The target is an integrase DNA-binding domain-containing protein from Gammaproteobacteria.

Target sequence: MARPLNRLTARAVQTLITAGYHADGGGLYLLVKHSGTKSWVLRYRRQGRLREMGLGAVRLFGLQEARAVALEQQKLLAQGKDPIDERRCTRVVGATFG

Starting antibody Fv, with each chain numbered sequentially: VH: QVQLQESGPGLVKPSETLSLTCTVSGGSIHSSIKYWGWIRQPPGKGLEWIGSIFLSASRNYNPSLKSRVTISVDTSKNQFSLKMNSMTAADTAVYYCARSDPIYLDDEDGPIYGNNSYWGQGTLVTVSS VL: QSALTQPPSVSGAPGQRVAISCTGSSANIDGRDYIHWYQQLPRTAPKLLIYGKNKRASGVPDRFSGSQSGTSASLVITGLQPEDEADYFCQSFDSSDRAQVFGTGTKVTVL

Computed backbone of the complex, before any changes:
């Protein structure tokens, strides 16, 4: 039985001010920092340990984008890959002058 | 190496619908962590962003064009498309497709978007009787 | 949606330094928004030059540098070369509309 998904609304993302983690489901959270800034994080378990990765600032993309990014990370987990490790490879390459 | 190529008619009559396709090679379009977009440039003028799609999740359009623009994806053909209704002479421009990749900066907790890492070569669309 | 303001043109002799300003209002550039820069050679597509305020895209010579403070950004070319003659555009991301905003463009002429 899957845990509840899509618990947040776009309005809730805009209006929440309580510092802390606000769950959307599937390991996706809205993090409201004490400074008031908002970001997306993904929490997942790998090899018995709980890990957390940042998915981006709310000011840069919204709930739909956060859900899509979270889904892509869950696909990596299903393939036996660790999203944080995969991100480290991507950060080394960076943006290109193409 | 990822390459983008625009295709479609070079001539469109006023009031008709423009339909352009961007074919992606050297990489898969169905990755949901990239934006795929359209940007245009009237001859001798600046760049204007039309819209972008984050595959299967969200579409964002230039507010001034939003009412007449649709961006769609055909993953089986590795293509994404632009439809723009009610074309006028003011819509004459070179149309580019583009891909935005996530960027990781030290002072951000995750990726940022909103740049244009890869561009097609562009296709001129003229609106004339 | 407003464009970002750039000077229409700048010029310099080979080896000289040129700077291109990119200015928005608080409505165009949030102090938290990142400015990207593009080079467009004649009759070609734009190419990403500078991203995230000041990071050079892969393969971009170190004579190109970017900076950003508040609602203003600058692209500087030192040691100007004939091949740098092009149009240059700044670009921001409007977080309220989740929309790209381009600058008006600057033509760099090498004398």
């Amino acid at each position: 039985m899957a845990r509840p998904l899509n618990r947040l609304t776009a309005r809730a993302v805009q209006t929440l001010i309580t510092a802390g983690y606000h769950a959307d489901g599937g390991g996706l959270y809205l993090l409201v920092k004490h400074s008031g800034t908002k970001s997306w994080v993904l929490r997942y378990r790998r090899q018995g340990r709980l890990r957390e990765m940042g998915l981006g600032a709310v000011r840069l993309f919204g709930l739909q984008e956060a859900r899509a990014v979270a889904l892509e990370q869950q696909k990596l987990l299903a393939q036996g890959k660790d999203p944080i490790d995969e991100r480290r490879c991507t950060r080394v390459v960076g943006a290109t002058f193409g | 190496q990822v390459q983008l190529q625009e295709s479609g008619p070079g001539l469109v009559k006023p009031s008709e619908t423009l339909s352009l396709t961007c074919t992606v090679s050297g990489g898969s379009i169905h990755s949901s962590i990239k934006y795929w977009g359209w940007i245009r440039q009237p001859p001798g003028k600046g760049l204007e962003w039309i819209g972008s799609i984050f595959l299967s999740a969200s579409r964002n359009y230039n507010p001034s064009l939003k009412s007449r623009v649709t961006i769609s994806v055909d993953t089986s053909k590795n293509q994404f498309s632009l439809k723009m209704n009610s074309m006028t002479a003011a819509d004459t421009a070179v149309y580019y497709c583009a891909r935005s990749d996530p960027i990781y900066l030290d002072d951000e907790d995750g990726p940022i978007y909103g740049n244009n890492s890869y561009w097609g070569q562009g296709t001129l669309v003229t609106v004339s009787s | 949606q407003s464009a970002l303001t750039q000077p229409p043109s700048v010029s310099g002799a080979p080896g000289q330094r040129v700077a291109i300003s990119c200015t928005g209002s608080s409505a165009n550039i949030d102090g938290r928004d990142y400015i990207h820069w593009y080079q467009q050679l004649p009759r070609t597509a734009p190419k990403l030059l500078i991203y995230g305020k000041n990071k050079r895209a892969s393969g971009v010579p170190d004579r190109f540098s970017g900076s950003q403070s508040g609602t203003s950004a600058s692209l500087v070319i030192t040691g100007l070369q004939p091949e740098d003659e092009a149009d240059y555009f700044c670009q921001s991301f409007d977080s309220s509309d989740r929309a790209q905003v381009f600058g008006t463009g600057t033509k760099v002429t090498v004398l």

All structures and binding effects described here come from prediction, and none has been measured.

The first candidate is H:Tyr113Asp/L:Arg98Gly (H: and L: mark the antibody's heavy and light chains; unprefixed residues are the target's). Both original residues, in CDR-H3 and CDR-L3, rest against Phe61, and the arginine also hydrogen-bonds to the backbone of Val58 and Leu60. The pair is predicted to diminish binding, so the starting design remains the incumbent, the best so far. No reliable complex emerges, perhaps because neither new residue can cover Phe61.

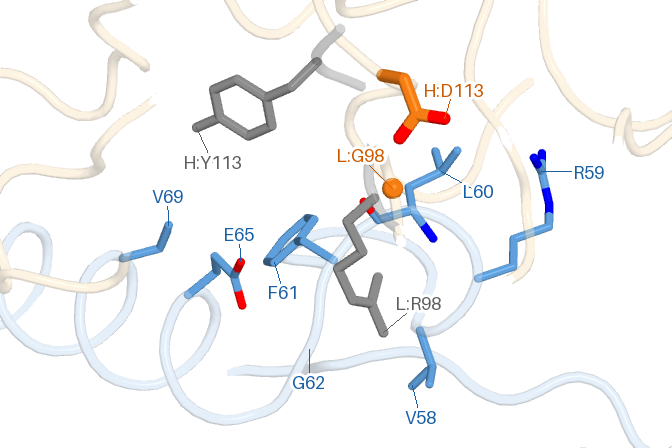
H:Tyr113Asp/L:Arg98Gly is overlaid on the incumbent's pose near Val58, Leu60 and Phe61, with old side chains gray, new ones orange and target residues blue. Only one of the repeated predictions is pictured each time, with dashes for its possible hydrogen bonds; a bond that most other predictions lack is treated as absent in the text.

In H:Tyr118Thr/L:Ser95Asp, the outgoing CDR-H3 tyrosine hydrogen-bonds to Thr96, while the CDR-L3 serine grazes Arg59. This candidate is predicted to be deleterious and is dropped. Its placement is uncertain, though threonine may be too short to reach Thr96.

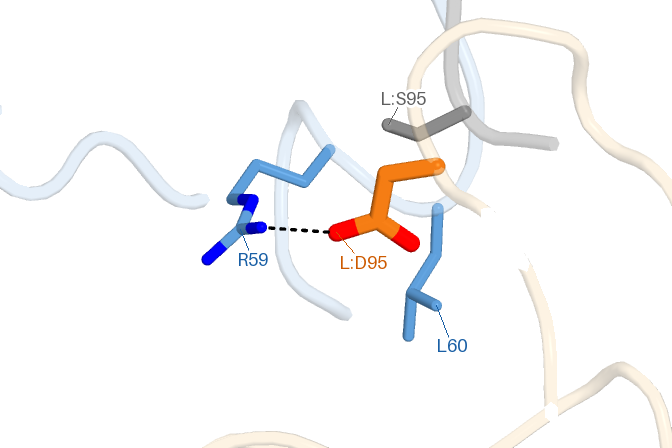
L:Ser95Asp appears beside Arg59 and Leu60.

H:Gly110Asn/H:Ile112Tyr/H:Tyr113Arg alters CDR-H3, where glycine skims Gly54, Leu55, Gly56 and Arg87, isoleucine meets Leu60, and tyrosine meets Phe61. Together they are predicted to boost binding greatly, making this the incumbent. H:Asn110 lies against Gly54 and Gly56, H:Tyr112 keeps Leu60, and H:Arg113 touches Leu60 and Phe61 while hydrogen-bonding to the Leu60 backbone. Neighboring H:Glu108 and H:Asp109 gain backbone hydrogen bonds to Arg91 and Arg87, although a salt bridge to Lys33 goes. Combining nonpolar contact with hydrogen bonding probably anchors the loop, but no single replacement can take the credit.

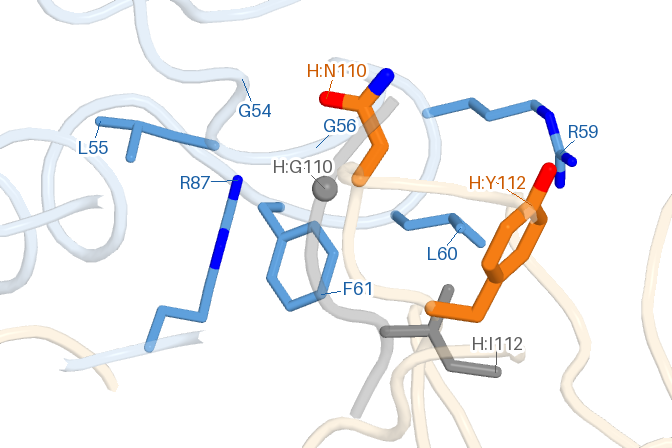
H:Gly110Asn/H:Ile112Tyr is shown with Gly54, Gly56 and Leu60.

Next, H:Pro102Ile/H:Pro111Tyr exchanges two CDR-H3 prolines, the first without lasting contact, the second against Leu55, Gly56 and Phe61. The change is predicted to be beneficial and is carried forward. In a shifted pose, H:Ile102 reaches Phe61, H:Tyr111 spans Leu55, Phe61 and Arg87, and H:Asp109 trades its backbone bond to Arg87 for a salt bridge. The larger side chains likely bury more of this greasy patch.

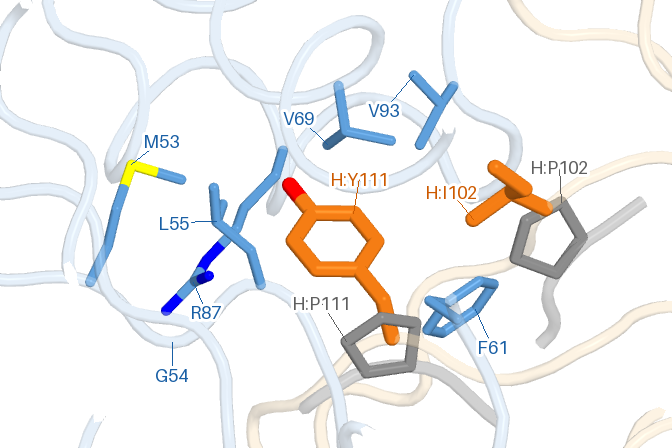
H:Pro102Ile/H:Pro111Tyr is drawn with Leu55, Phe61 and Arg87.

H:Tyr35Glu/H:Phe54Tyr/H:Ile103Ser involves every heavy-chain CDR. The tyrosine hydrogen-bonds to Glu65, the phenylalanine leans on Glu65 and Ala68, and the isoleucine touches Val92. The set is predicted to be very harmful, and the incumbent stays. The antibody moves: H:Tyr54 contacts Glu65 and Val69, but H:Glu35 disengages and H:Ser103 only brushes Phe61 and Val92. Repulsion between H:Glu35 and Glu65 is one plausible cause.

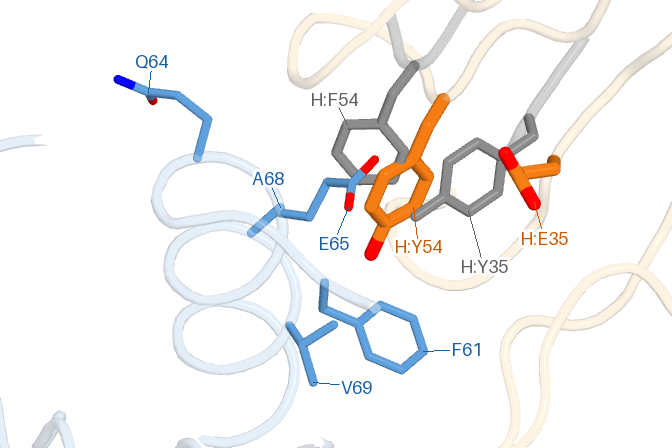
H:Tyr35Glu/H:Phe54Tyr is seen near Glu65, Ala68 and Val69.

With H:Ile33Asn/L:Ser95Glu, the residues replaced are a CDR-H1 isoleucine against helical Ala68 and Glu72, and the serine now resting on Arg59. This is predicted to diminish binding sharply and is discarded. The pose changes, H:Asn33 finds no stable partner, and L:Glu95 touches Arg59 without a salt bridge. That helix face may prefer a nonpolar neighbor.

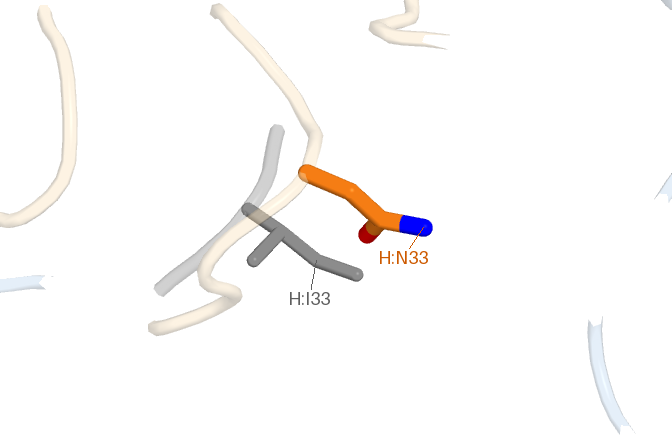
H:Ile33Asn is shown with the old binder overlaid on the new pose and no target residue near enough to draw.

The candidate H:Ile102Lys/H:Tyr118Asp/L:Asp33Thr replaces the isoleucine on Phe61, a tyrosine now lacking regular contact, and a CDR-L1 aspartate salt-bridged to Arg59. It is predicted to be strongly deleterious, leaving the incumbent in place. The modelled complex is unreliable; placing charge beside Phe61 and removing Arg59's partner could both contribute.

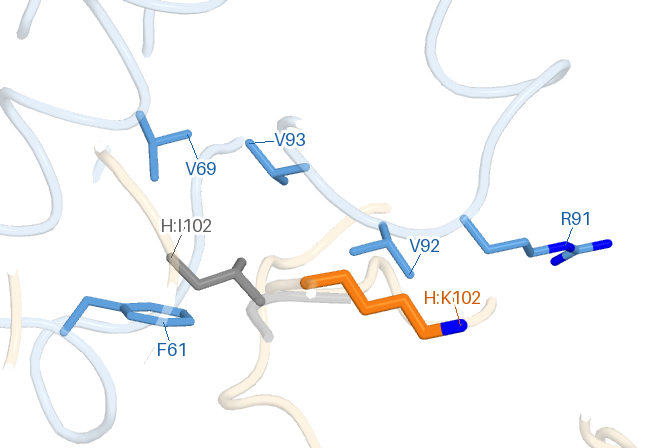
H:Ile102Lys is superimposed on the incumbent's pose near Phe61, Val69 and Val92.

H:Tyr111His/L:Arg98Leu exchanges the ring spanning Leu55, Phe61 and Arg87, along with the arginine bonded to the Val58 backbone. The combination is predicted to be highly harmful and is not kept. H:His111 contacts Gly56 and Phe61, L:Leu98 touches Leu60, and the H:Asp109 bridge to Arg87 disappears. Histidine may be too small and polar here, while leucine's side chain cannot hydrogen-bond.

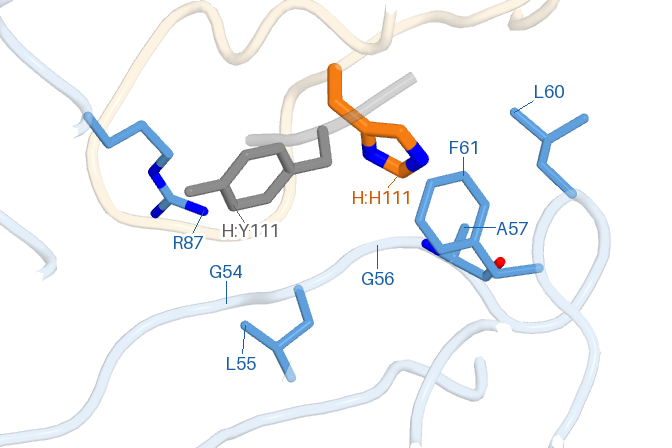
H:Tyr111His is pictured among Leu55, Gly56, Phe61 and Arg87.

In H:Asp101Tyr/L:Asp33Glu/L:Phe93Gly, the CDR-H3 aspartate grazes Val92, the light-chain aspartate pairs with Arg59, and the CDR-L3 phenylalanine covers Leu60. These replacements are predicted to diminish binding severely, so the incumbent holds. No trustworthy arrangement results. Glutamate preserves the charge, which makes uncovering Leu60 or crowding by the new tyrosine the likelier suspects.

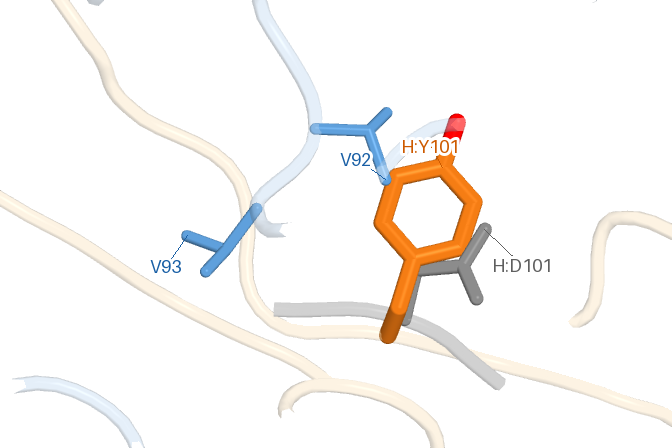
H:Asp101Tyr is laid over the incumbent's pose beside Val92 and Val93.

H:Ser32Gly/H:Tyr111Lys couples a CDR-H1 serine that has no consistent partner with the tyrosine across Leu55, Phe61 and Arg87. The result is predicted to be markedly deleterious and is set aside. In an altered pose, H:Gly32 skims Glu72, and H:Lys111 touches Leu55, Gly56 and Phe61 but not Arg87, whose positive charge may repel it.

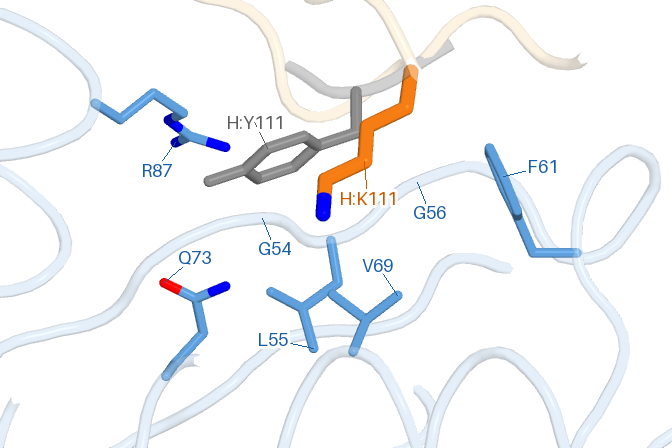
H:Tyr111Lys is displayed with Leu55, Gly56, Phe61 and Arg87.

H:Tyr111Leu/L:Ser95Arg replaces that same tyrosine and the serine against Arg59. It is predicted to be harmful, and the incumbent is retained. H:Leu111 keeps the tyrosine's partners, but L:Arg95 makes only glancing contact with Arg59, and L:Phe93 leaves Leu60. Leucine may be a partial substitute for the ring, with like charges near Arg59 adding a cost.

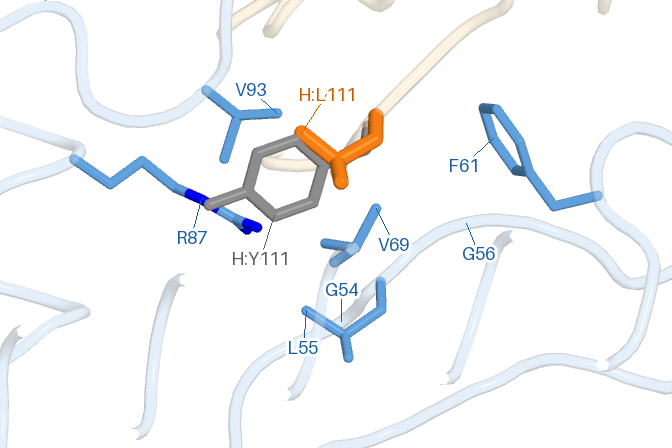
H:Tyr111Leu sits among Leu55, Phe61, Val69 and Arg87.

H:Ser32Arg/H:Phe54Arg changes the unengaged serine and the CDR-H2 phenylalanine lying on Glu65 and Ala68. Predicted to diminish binding greatly, it goes no further. The antibody cannot be placed with confidence, but nearby glutamates apparently do not guarantee that arginine fits, and Ala68 may need nonpolar cover.

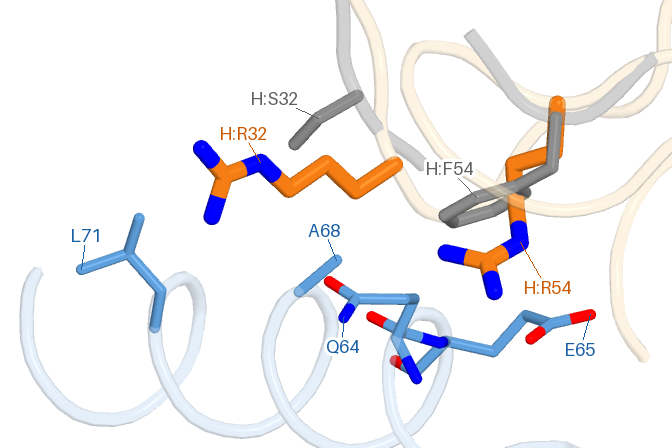
H:Ser32Arg/H:Phe54Arg is overlaid on the incumbent's pose near Gln64, Glu65 and Ala68.

In H:Ile33Arg/H:Ile103Thr/L:Arg32Tyr, the first isoleucine meets Ala68 and Glu72, the second meets Val92, and the CDR-L1 arginine hydrogen-bonds to Arg59 through its own backbone. The trio is predicted to be very deleterious and is rejected. With no dependable structure the cause is unclear, although both isoleucines give way to more polar residues.

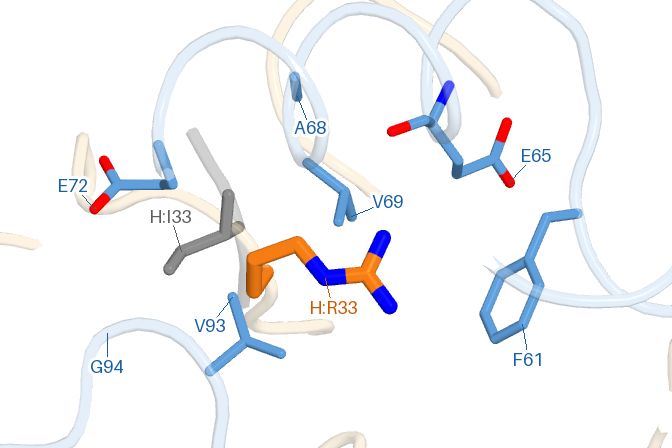
H:Ile33Arg is superimposed on the incumbent's pose near Ala68, Val69 and Glu72.

H:Arg113Ile/L:Asp33Lys replaces the arginine that grips Leu60 and Phe61 and the aspartate paired with Arg59. This candidate is predicted to be severely harmful; the incumbent stands. The antibody repositions, H:Ile113 merely brushes Leu60, and L:Lys33 contacts Leu60 instead of Arg59. Losing the hydrogen bond to the Leu60 backbone and reversing the charge beside Arg59 probably both hurt.

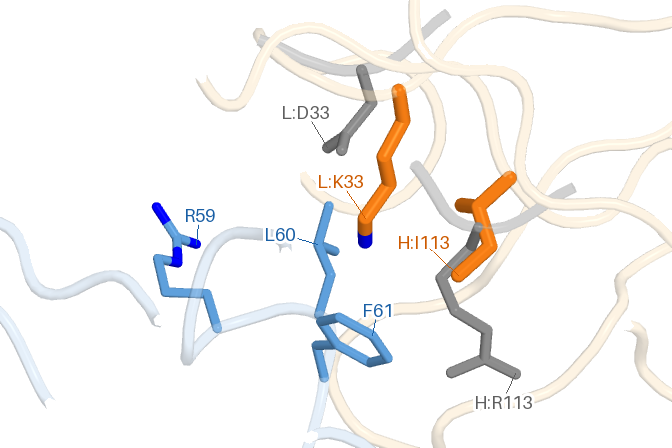
H:Arg113Ile/L:Asp33Lys is shown with Arg59, Leu60 and Phe61.

H:Asn116Phe changes a CDR-H3 residue with no persistent target contact. It is predicted to be helpful and becomes the incumbent. The phenylalanine also stays off the target, so its own contacts do not explain the gain. Elsewhere, H:Asp109 regains its backbone bond to Arg87, H:Asn110 meets Gly54 and H:Tyr111 reaches Val69, while L:Arg98 releases Val58. The ring may help shape the loop.

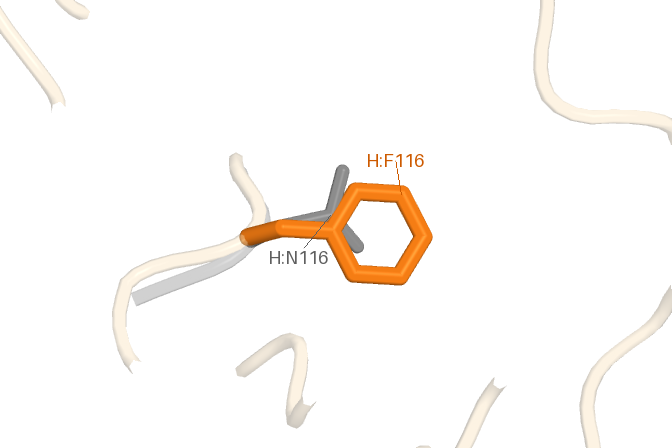
H:Asn116Phe appears with no target residue close enough to draw.

In H:Arg113Tyr/L:Arg32Glu, the heavy-chain arginine holds Leu60 and Phe61 and now also salt-bridges Glu65, while the light-chain arginine's backbone bonds to Arg59. The pair is predicted to diminish binding substantially and is not adopted. The pose shifts, L:Glu32 only skims Arg59, and H:Asp109 loses its bonds to Arg87. H:Tyr113 still touches Leu60 and Phe61 but makes neither polar link, suggesting that covering them is not enough.

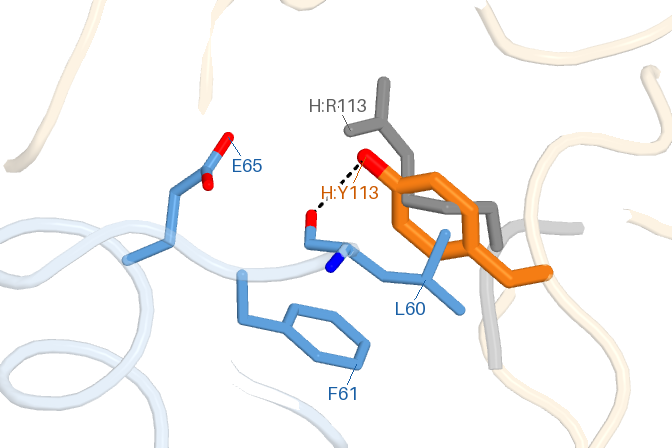
H:Arg113Tyr is drawn with Leu60, Phe61 and Glu65.

The best design carries H:Pro102Ile/H:Gly110Asn/H:Pro111Tyr/H:Ile112Tyr/H:Tyr113Arg/H:Asn116Phe, all in CDR-H3. It has a confidently modelled interface and is predicted to bind far better than the start.

Final sequence: VH: QVQLQESGPGLVKPSETLSLTCTVSGGSIHSSIKYWGWIRQPPGKGLEWIGSIFLSASRNYNPSLKSRVTISVDTSKNQFSLKMNSMTAADTAVYYCARSDIIYLDDEDNYYRGNFSYWGQGTLVTVSS VL: QSALTQPPSVSGAPGQRVAISCTGSSANIDGRDYIHWYQQLPRTAPKLLIYGKNKRASGVPDRFSGSQSGTSASLVITGLQPEDEADYFCQSFDSSDRAQVFGTGTKVTVL

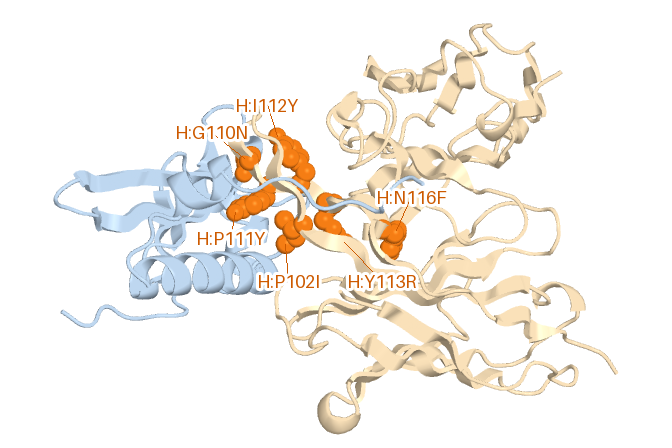
The whole complex shows the target in pale blue, the antibody in pale orange and side chains differing from the start as orange spheres.

The predictions favor a binder that covers Leu55, Leu60 and Phe61 with substantial side chains: isoleucine at H:102 and aromatic rings at H:111, H:112 and L:93. Around that patch, they favor hydrogen-bond donors for the target's exposed backbone, supplied by H:Asn110, H:Arg113 and L:Arg98. Charges are best matched, with those arginines facing Glu65, L:Asp33 facing Arg59, and H:Asp109 facing Arg87 and Arg88. Along the helix, the preferred arrangement keeps nonpolar H:Ile33 and H:Phe54 over Ala68, with H:Tyr35 bonded to Glu65. Light-chain framework residues also cradle Phe97, a contact left untested, and phenylalanine at H:116 appears to help indirectly.

The predictions discourage shrinking the hydrophobic contacts, making them polar or charged, setting like charges together, and giving up the arginines' hydrogen bonds. Because only H:Asn116Phe is examined alone, the other preferences remain inferences from combined replacements.